Side-chain replacements in a nanobody against RNA polymerase subunit beta

Target, DNA-directed RNA polymerase subunit beta from Nocardia amamiensis (possibly a single domain): MDGETRRIALRAGAVAAVTVPERLGEIVHADISRQYLLGPVIAHGSCRWTILARPDDTGALAADSDIFTVLLRAAATIVPNGGEVVLPSPGDERSGYRRWVVALRDTFRPHISTVVHSIITCSRRSGS

Starting nanobody: QVQLAETGGGLVQPGGARTLSCAASESMKGVLFEGWYRQAPGKPRELVAEILLYDFPFYGDSLKGRFTISRDNAANTVNLQMNNLAPEDTALYYCNALILEDGKGEDYWGQGTQVTVSS

Folding the sequences together gives this model.
Amino acid sequence: MDGETRRIALRAGAVAAVTVPERLGEIVHADISRQYLLGPVIAHGSCRWTILARPDDTGALAADSDIFTVLLRAAATIVPNGGEVVLPSPGDERSGYRRWVVALRDTFRPHISTVVHSIITCSRRSGS
Amino acid sequence: QVQLAETGGGLVQPGGARTLSCAASESMKGVLFEGWYRQAPGKPRELVAEILLYDFPFYGDSLKGRFTISRDNAANTVNLQMNNLAPEDTALYYCNALILEDGKGEDYWGQGTQVTVSS
Repeated sequence: MDGETRRIALRAGAVAAVTVPERLGEIVHADISRQYLLGPVIAHGSCRWTILARPDDTGALAADSDIFTVLLRAAATIVPNGGEVVLPSPGDERSGYRRWVVALRDTFRPHISTVVHSIITCSRRSGS
Repeated sequence: QVQLAETGGGLVQPGGARTLSCAASESMKGVLFEGWYRQAPGKPRELVAEILLYDFPFYGDSLKGRFTISRDNAANTVNLQMNNLAPEDTALYYCNALILEDGKGEDYWGQGTQVTVSS
């Protein structure tokens, strides 16, 4: 990996993650918040959000080609198992480049199926 | 073209139960959602329940706990079990499938089945 100091990262696995465009992320955030299922969310300087989630036990959603295709049309992706999720560092927080939209508070995270369902329903409504 | 057929509607007494079933006219590929919506007179159509990718059920906000959606793989049907029915549940219930075709999501709808809960 590069020699960049101050990077804080985890590997997706026991922590699932979905990346989305910021505007879609705002809509999905509101949808999940209405359901009282909101968990940690990261905003990146690239105008993308990462939503942290609990993985499904079988990996069926992450492996499904139709789910991949429909998410890709929304410019969203599930971070593959073993993939890197970069977290806000203290330096990132000060500069505003990467920040928590919803901070890590406890171990709660919505199931990845909830996040995927919200992305598809929110994208379907805006695309119709 | 896929056609969806609903069965199980009818008249029911308050507090009663009913199971709706939805069958497709042919095998479906690329199913993202399959489930049930309802529409009462003068109201917009609303989600009752749906299953993402055959396994992950989701319910309309006020309907959790009374209604249960499931797939019957042997019968190849999507079933809605409705319990403790009340007059406000009176509506035309529609089967829906969202299918990915050529990279696009396409909705398919049944004709609907009426459920009437007498007061």

The site was mostly helical. One target stretch offered hydrophobic L61, I67 and V70 among acidic D64 and D66, followed by R73. Another ran from S113 past H117 and I120 to R124. Numbering is sequential along each chain, not an antibody scheme. All structures and binding effects here were computed, not measured.

1. G30→H + F56→H + G103→L spanned all three CDRs. G30 had grazed target D66, F56 lay against target D56, L61 and S113, and G103's backbone hydrogen-bonded to target R73. The predicted hold on the target became far looser. No reliable pose emerged, leaving the cause open.

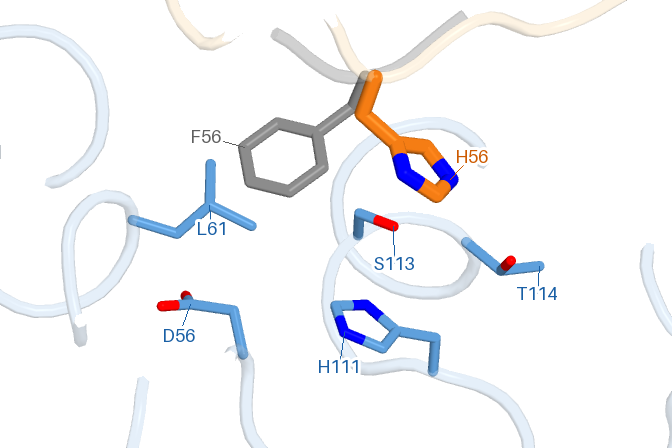
F56→H overlaid on the parent pose near target D56, L61 and S113, with the old side chain gray, the new orange and target residues blue. Throughout, dashed lines are the polar contacts of just the one model drawn; the discussion ignores those that don't recur across predictions.

2. F33→M + F58→A + L98→R replaced residues touching target H117, I120 and T121 (F33), S113, T114 and H117 (F58), and R124 (L98). Predicted binding was much weaker. The mutant found no convincing placement; stripping aromatic surface while putting arginine beside arginine may have been too much.

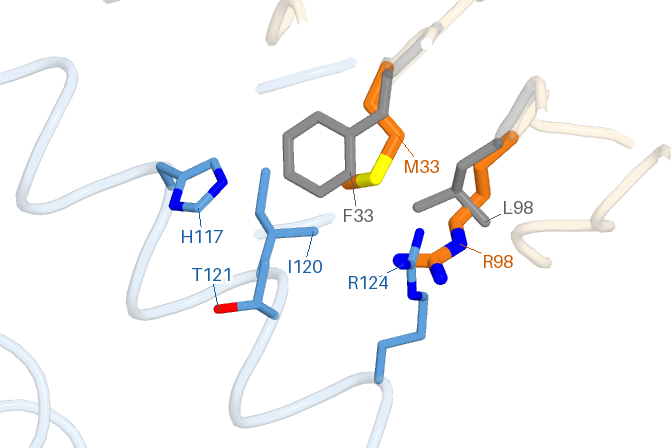
F33→M and L98→R overlaid on the parent pose near target H117, I120 and R124.

3. L32→D + L53→Y + D107→Q altered L32's contact with target D66 and V70, L53's with target L61, D64 and I67, and D107's salt bridge to target R124. The modelled mutant badly underperformed the parent sequence. Its pose was uncertain, though an aspartate facing target D66 was one plausible liability.

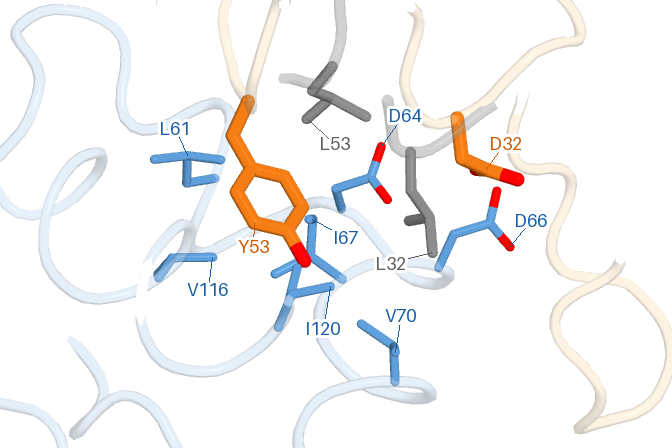
L53→Y and L32→D overlaid on the parent pose near target D64, D66 and I67.

4. L98→Y changed a CDR3 leucine resting on target R124. Predicted affinity rose sharply, and this became the parent sequence. The tyrosine reached target I120 as well, while binder E50 gained a salt bridge and N96 a hydrogen bond to R124. The broad ring probably helped seat the arginine among these partners.

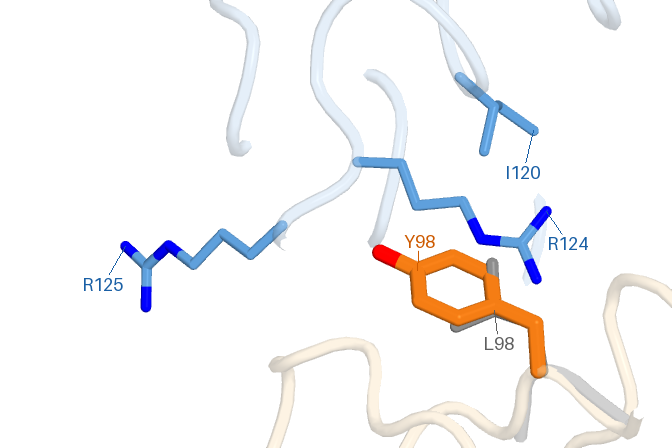
L98→Y beside target I120 and R124.

5. N96→G removed the CDR3 side chain hydrogen-bonded to target R124. This pushed predicted binding far downward, with no dependable pose. The lost bond need not have been the reason, since glycine can also loosen the backbone supporting a loop.

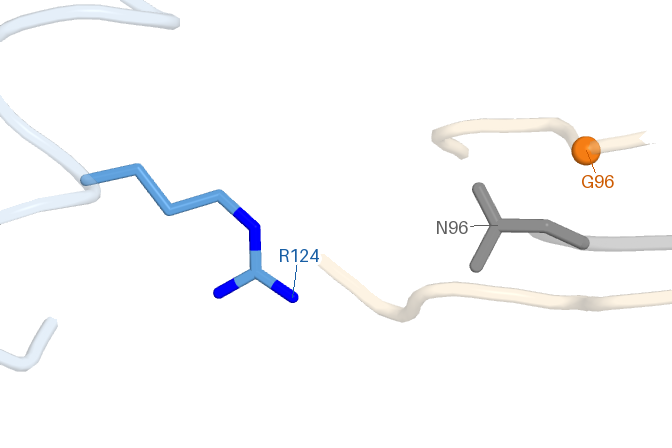
N96→G near target R124.

6. L32→K + G103→A + K104→R involved L32, on target D66 and V70; G103, now just brushing target T69 and R73; and K104, against that same arginine. The mutant was predicted to perform far worse than its parent. Without a trustworthy pose, no single replacement could be blamed.

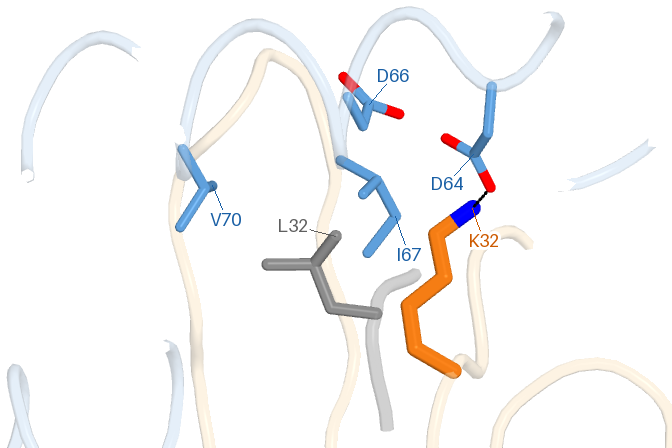
L32→K near target D64, D66, I67 and V70.

7. K104→R + D107→Q changed the CDR3 residues meeting target R73 and R124, respectively. The computed grip was much looser, and the pose again unresolved. Each replacement had now appeared in two heavy losses, but never alone.

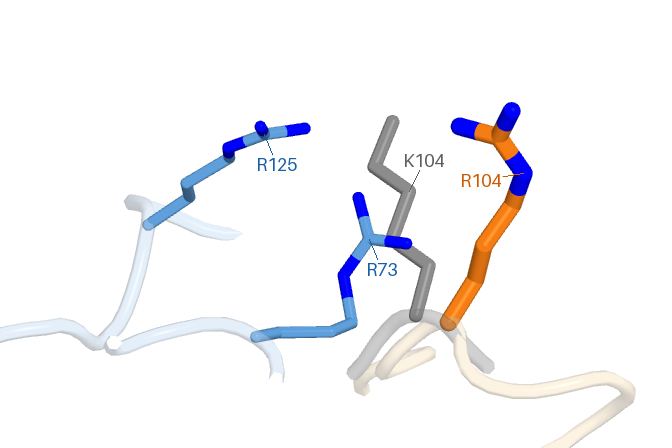
K104→R overlaid on the parent pose near target R73 and R125.

8. L53→S + N96→L + G103→V replaced L53, on target L61, D64 and I67; N96, bonded to target R124; and G103, skimming target T69 and R73. Binding was predicted to weaken. S53 hydrogen-bonded to target D64 and V103's backbone to R73, but L96 scarcely reached R124. Binder E50 lost its salt bridge, and F33 and L52 each lost a packing contact, apparently outweighing new contacts from binder L32 and Y54.

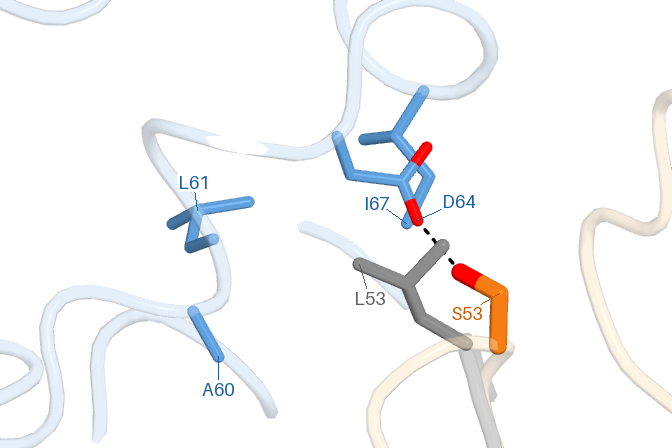
L53→S beside target L61, D64 and I67.

9. G103→D added an acid where the binder lightly touched target T69 and R73. The mutant roughly matched the parent sequence in the prediction and was not kept. D103 packed against T69 but bonded to R73 through its backbone, which needs no particular side chain.

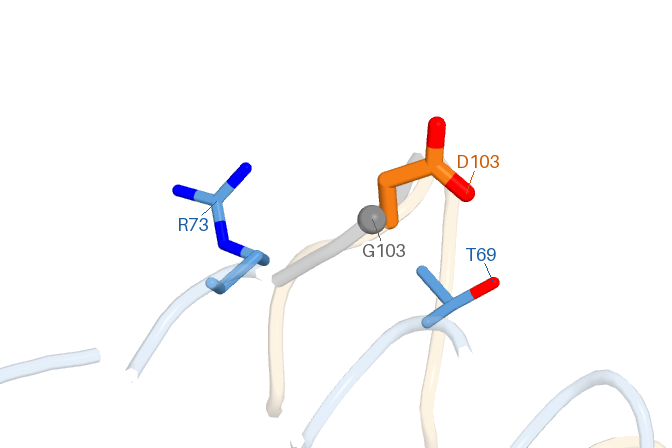
G103→D beside target T69 and R73.

10. G30→H + L32→I + F56→H revisited G30, grazing target D66; L32, on target D66 and V70; and F56, on target D56, L61 and S113. Predicted affinity rose, making this the parent sequence. H30 packed against and hydrogen-bonded to target D66, I32 met D66 and I67, and H56 retained only S113. The new bond may have helped, but credit was shared. Both histidines had appeared in mutant 1, casting suspicion on its G103→L, although the backgrounds differed.

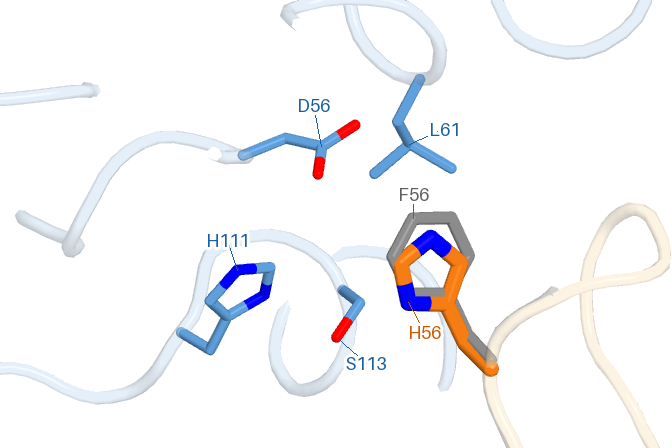
F56→H near target D56, L61 and S113.

11. F33→L + L53→K replaced CDR1's F33, then on target H117, I120 and R124, and CDR2's L53, on target L61, D64 and I67. Modelled binding moved upward, and both were carried forward. L33 made only glancing contacts, whereas K53 formed salt bridges with target D64 and D66. Binder Y54 also settled against target A60 and L61 and hydrogen-bonded to D64. Charge pairing seemed the likelier benefit, though neither replacement was tested alone.

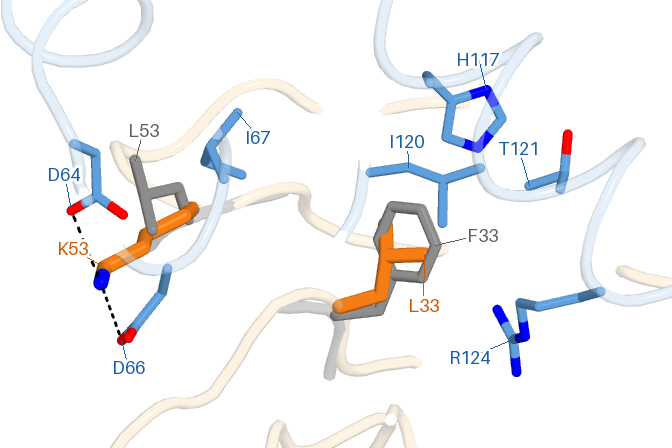
L53→K and F33→L with target D64, D66, H117 and I120.

12. Y98→N + G103→K + D107→E changed Y98, on target I120 and R124; G103, backbone-bonded to target R73; and D107, salt-bridged to R124. Predicted performance was on a par with the parent sequence, which stayed. N98 packed on and hydrogen-bonded to R124, but K103 hardly touched the target and E107 had no lasting contact. Binder E50 and N96 lost their bonds to R124, and K104 left R73. The contacts did not explain why so much loss cost so little.

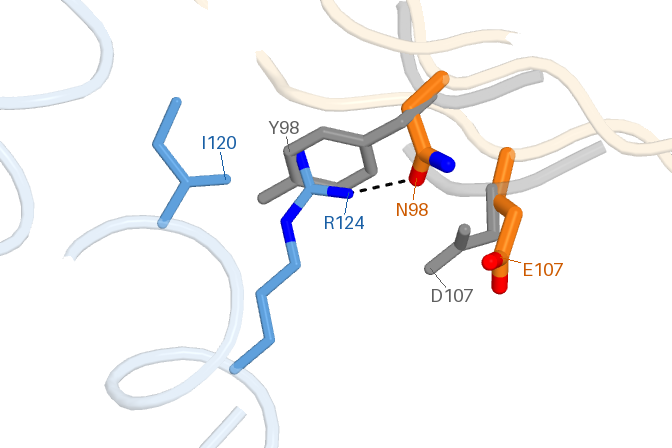
Y98→N and D107→E near target I120 and R124.

13. I32→V shortened a CDR1 side chain lying on target D66, I67 and V70. The computed hold stayed about as it was, and isoleucine remained. Valine only brushed target I67, V70 and I120, suggesting that tight packing here was optional.

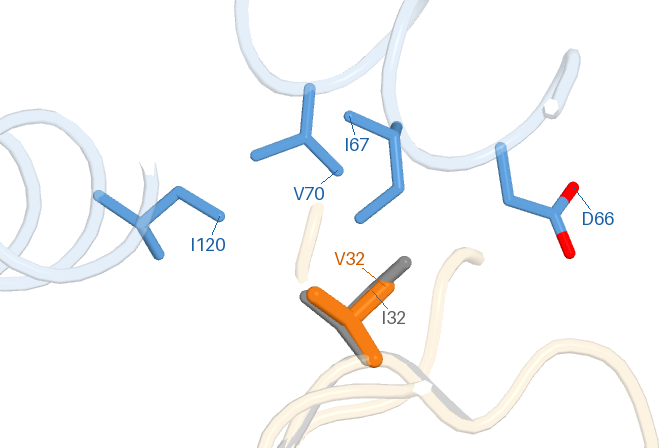
I32→V near target I67, V70 and I120.

14. I32→R + K53→N changed that same isoleucine and the lysine bridging target D64 and D66. Predicted binding was far weaker. R32 took over both salt bridges and N53 lay against target I67, while binder Y54 lost its packing on target A60 and L61. Pairing the acids was evidently not enough; where the charge came from, and the packing around it, probably mattered too.

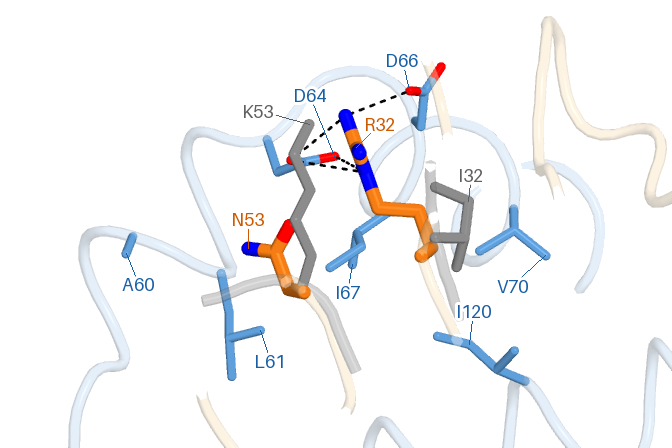
I32→R and K53→N with target D64, D66 and I67.

15. L52→D + F58→H replaced two CDR2 hydrophobes, L52 on target L61, S113 and V116, and F58 on target S113, T114 and H117. The modelled mutant underperformed the parent sequence. D52 hydrogen-bonded to target H117 and H58 to target Q35, but binder E50 lost its hold on H117. The new polar bonds likely failed to repay the lost nonpolar cover.

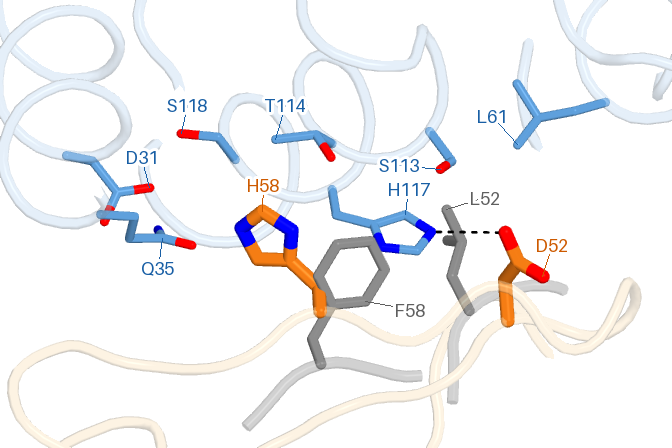
L52→D and F58→H with target Q35, L61 and H117.

16. I32→D + Y98→V altered I32, on target D66, I67 and V70, and Y98, on target I120 and R124. Predicted affinity fell steeply, and no credible pose remained. Repulsion from D66 could have contributed, as could the smaller side chain beside R124.

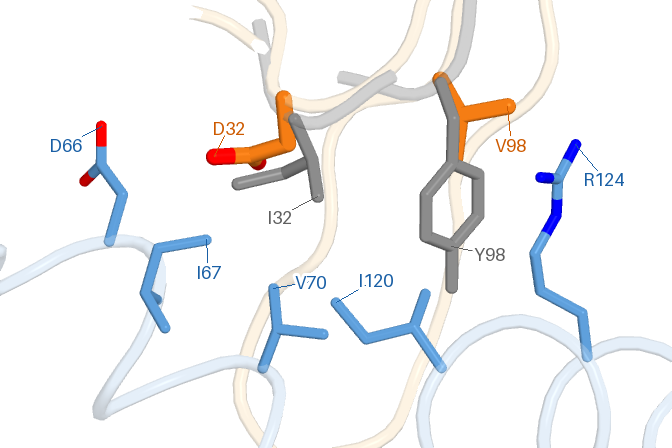
I32→D and Y98→V overlaid on the parent pose near target D66, I120 and R124.

17. H56→Y enlarged a CDR2 residue touching only target S113. Predicted binding barely moved, so histidine stayed. Tyrosine added contacts with target L61 and H111, but this position seemed indifferent to the extra surface.

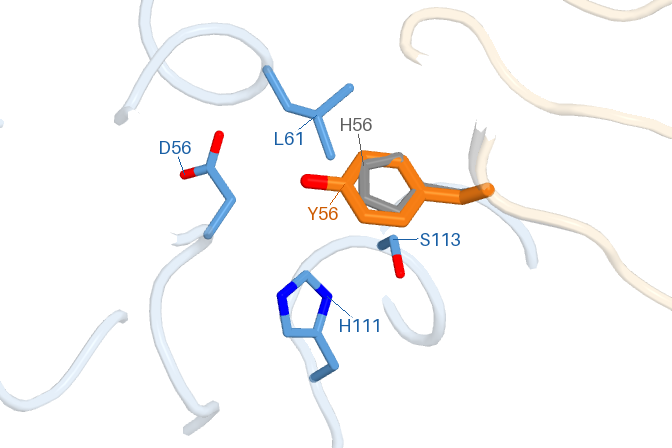
H56→Y with target L61, H111 and S113.

18. N96→K replaced the asparagine hydrogen-bonded to target R124. The mutant was predicted to perform about as well as its parent and was not kept. K96 sat near the like-charged arginine, binder E50 lost its salt bridge, and K104 lost contact with target R73. That tolerance suggested glycine's cost in mutant 5 involved more than a missing hydrogen bond.

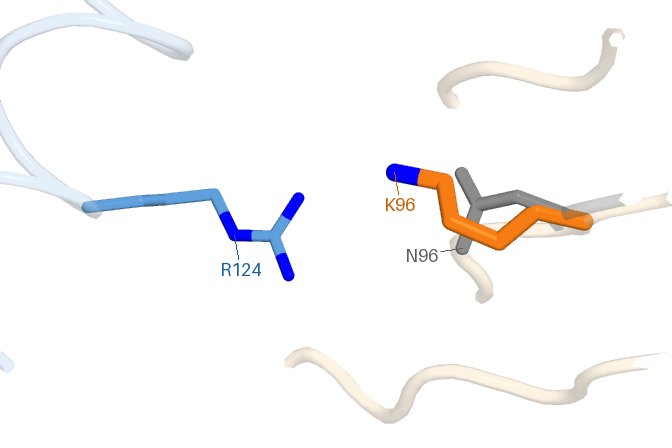
N96→K near target R124.

The best design was mutant 11, carrying G30→H + L32→I + F33→L + L53→K + F56→H + L98→Y. It had a confidently modelled interface and was predicted to bind far better than the start.

Final sequence: QVQLAETGGGLVQPGGARTLSCAASESMKHVILEGWYRQAPGKPRELVAEILKYDHPFYGDSLKGRFTISRDNAANTVNLQMNNLAPEDTALYYCNAYILEDGKGEDYWGQGTQVTVSS

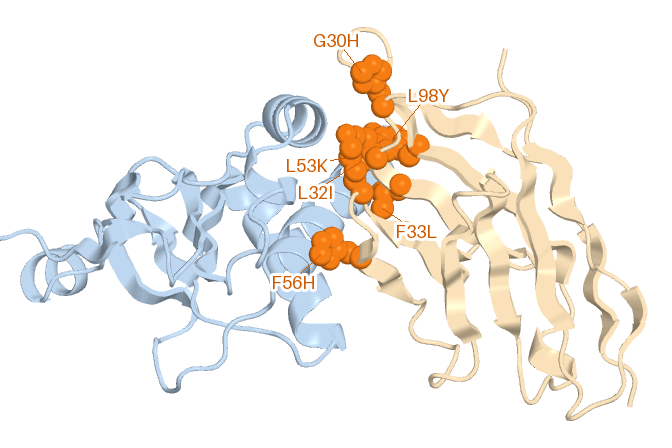
The final complex, with the target pale blue, the binder pale orange and side chains differing from the start as orange spheres.

For this target, the predictions favored an aromatic at binder position 98 against target I120 and R124, the only replacement that helped on its own. Binder E50, N96 and D107 surrounded that arginine, though their individual bonds appeared dispensable. Target D64 and D66 were best served by binder K53 and H30, with Y54 alongside. A branched hydrophobe suited position 32, and nonpolar L52 and F58 suited the target surface around L61, V116 and H117. Position 56 accepted several rings, and 103 accepted glycine or aspartate.

The predictions argued against glycine at 96. They also disfavored charge at 32, a polar pair at 52 and 58, and K104→R or D107→Q, although those warnings all came from combined replacements.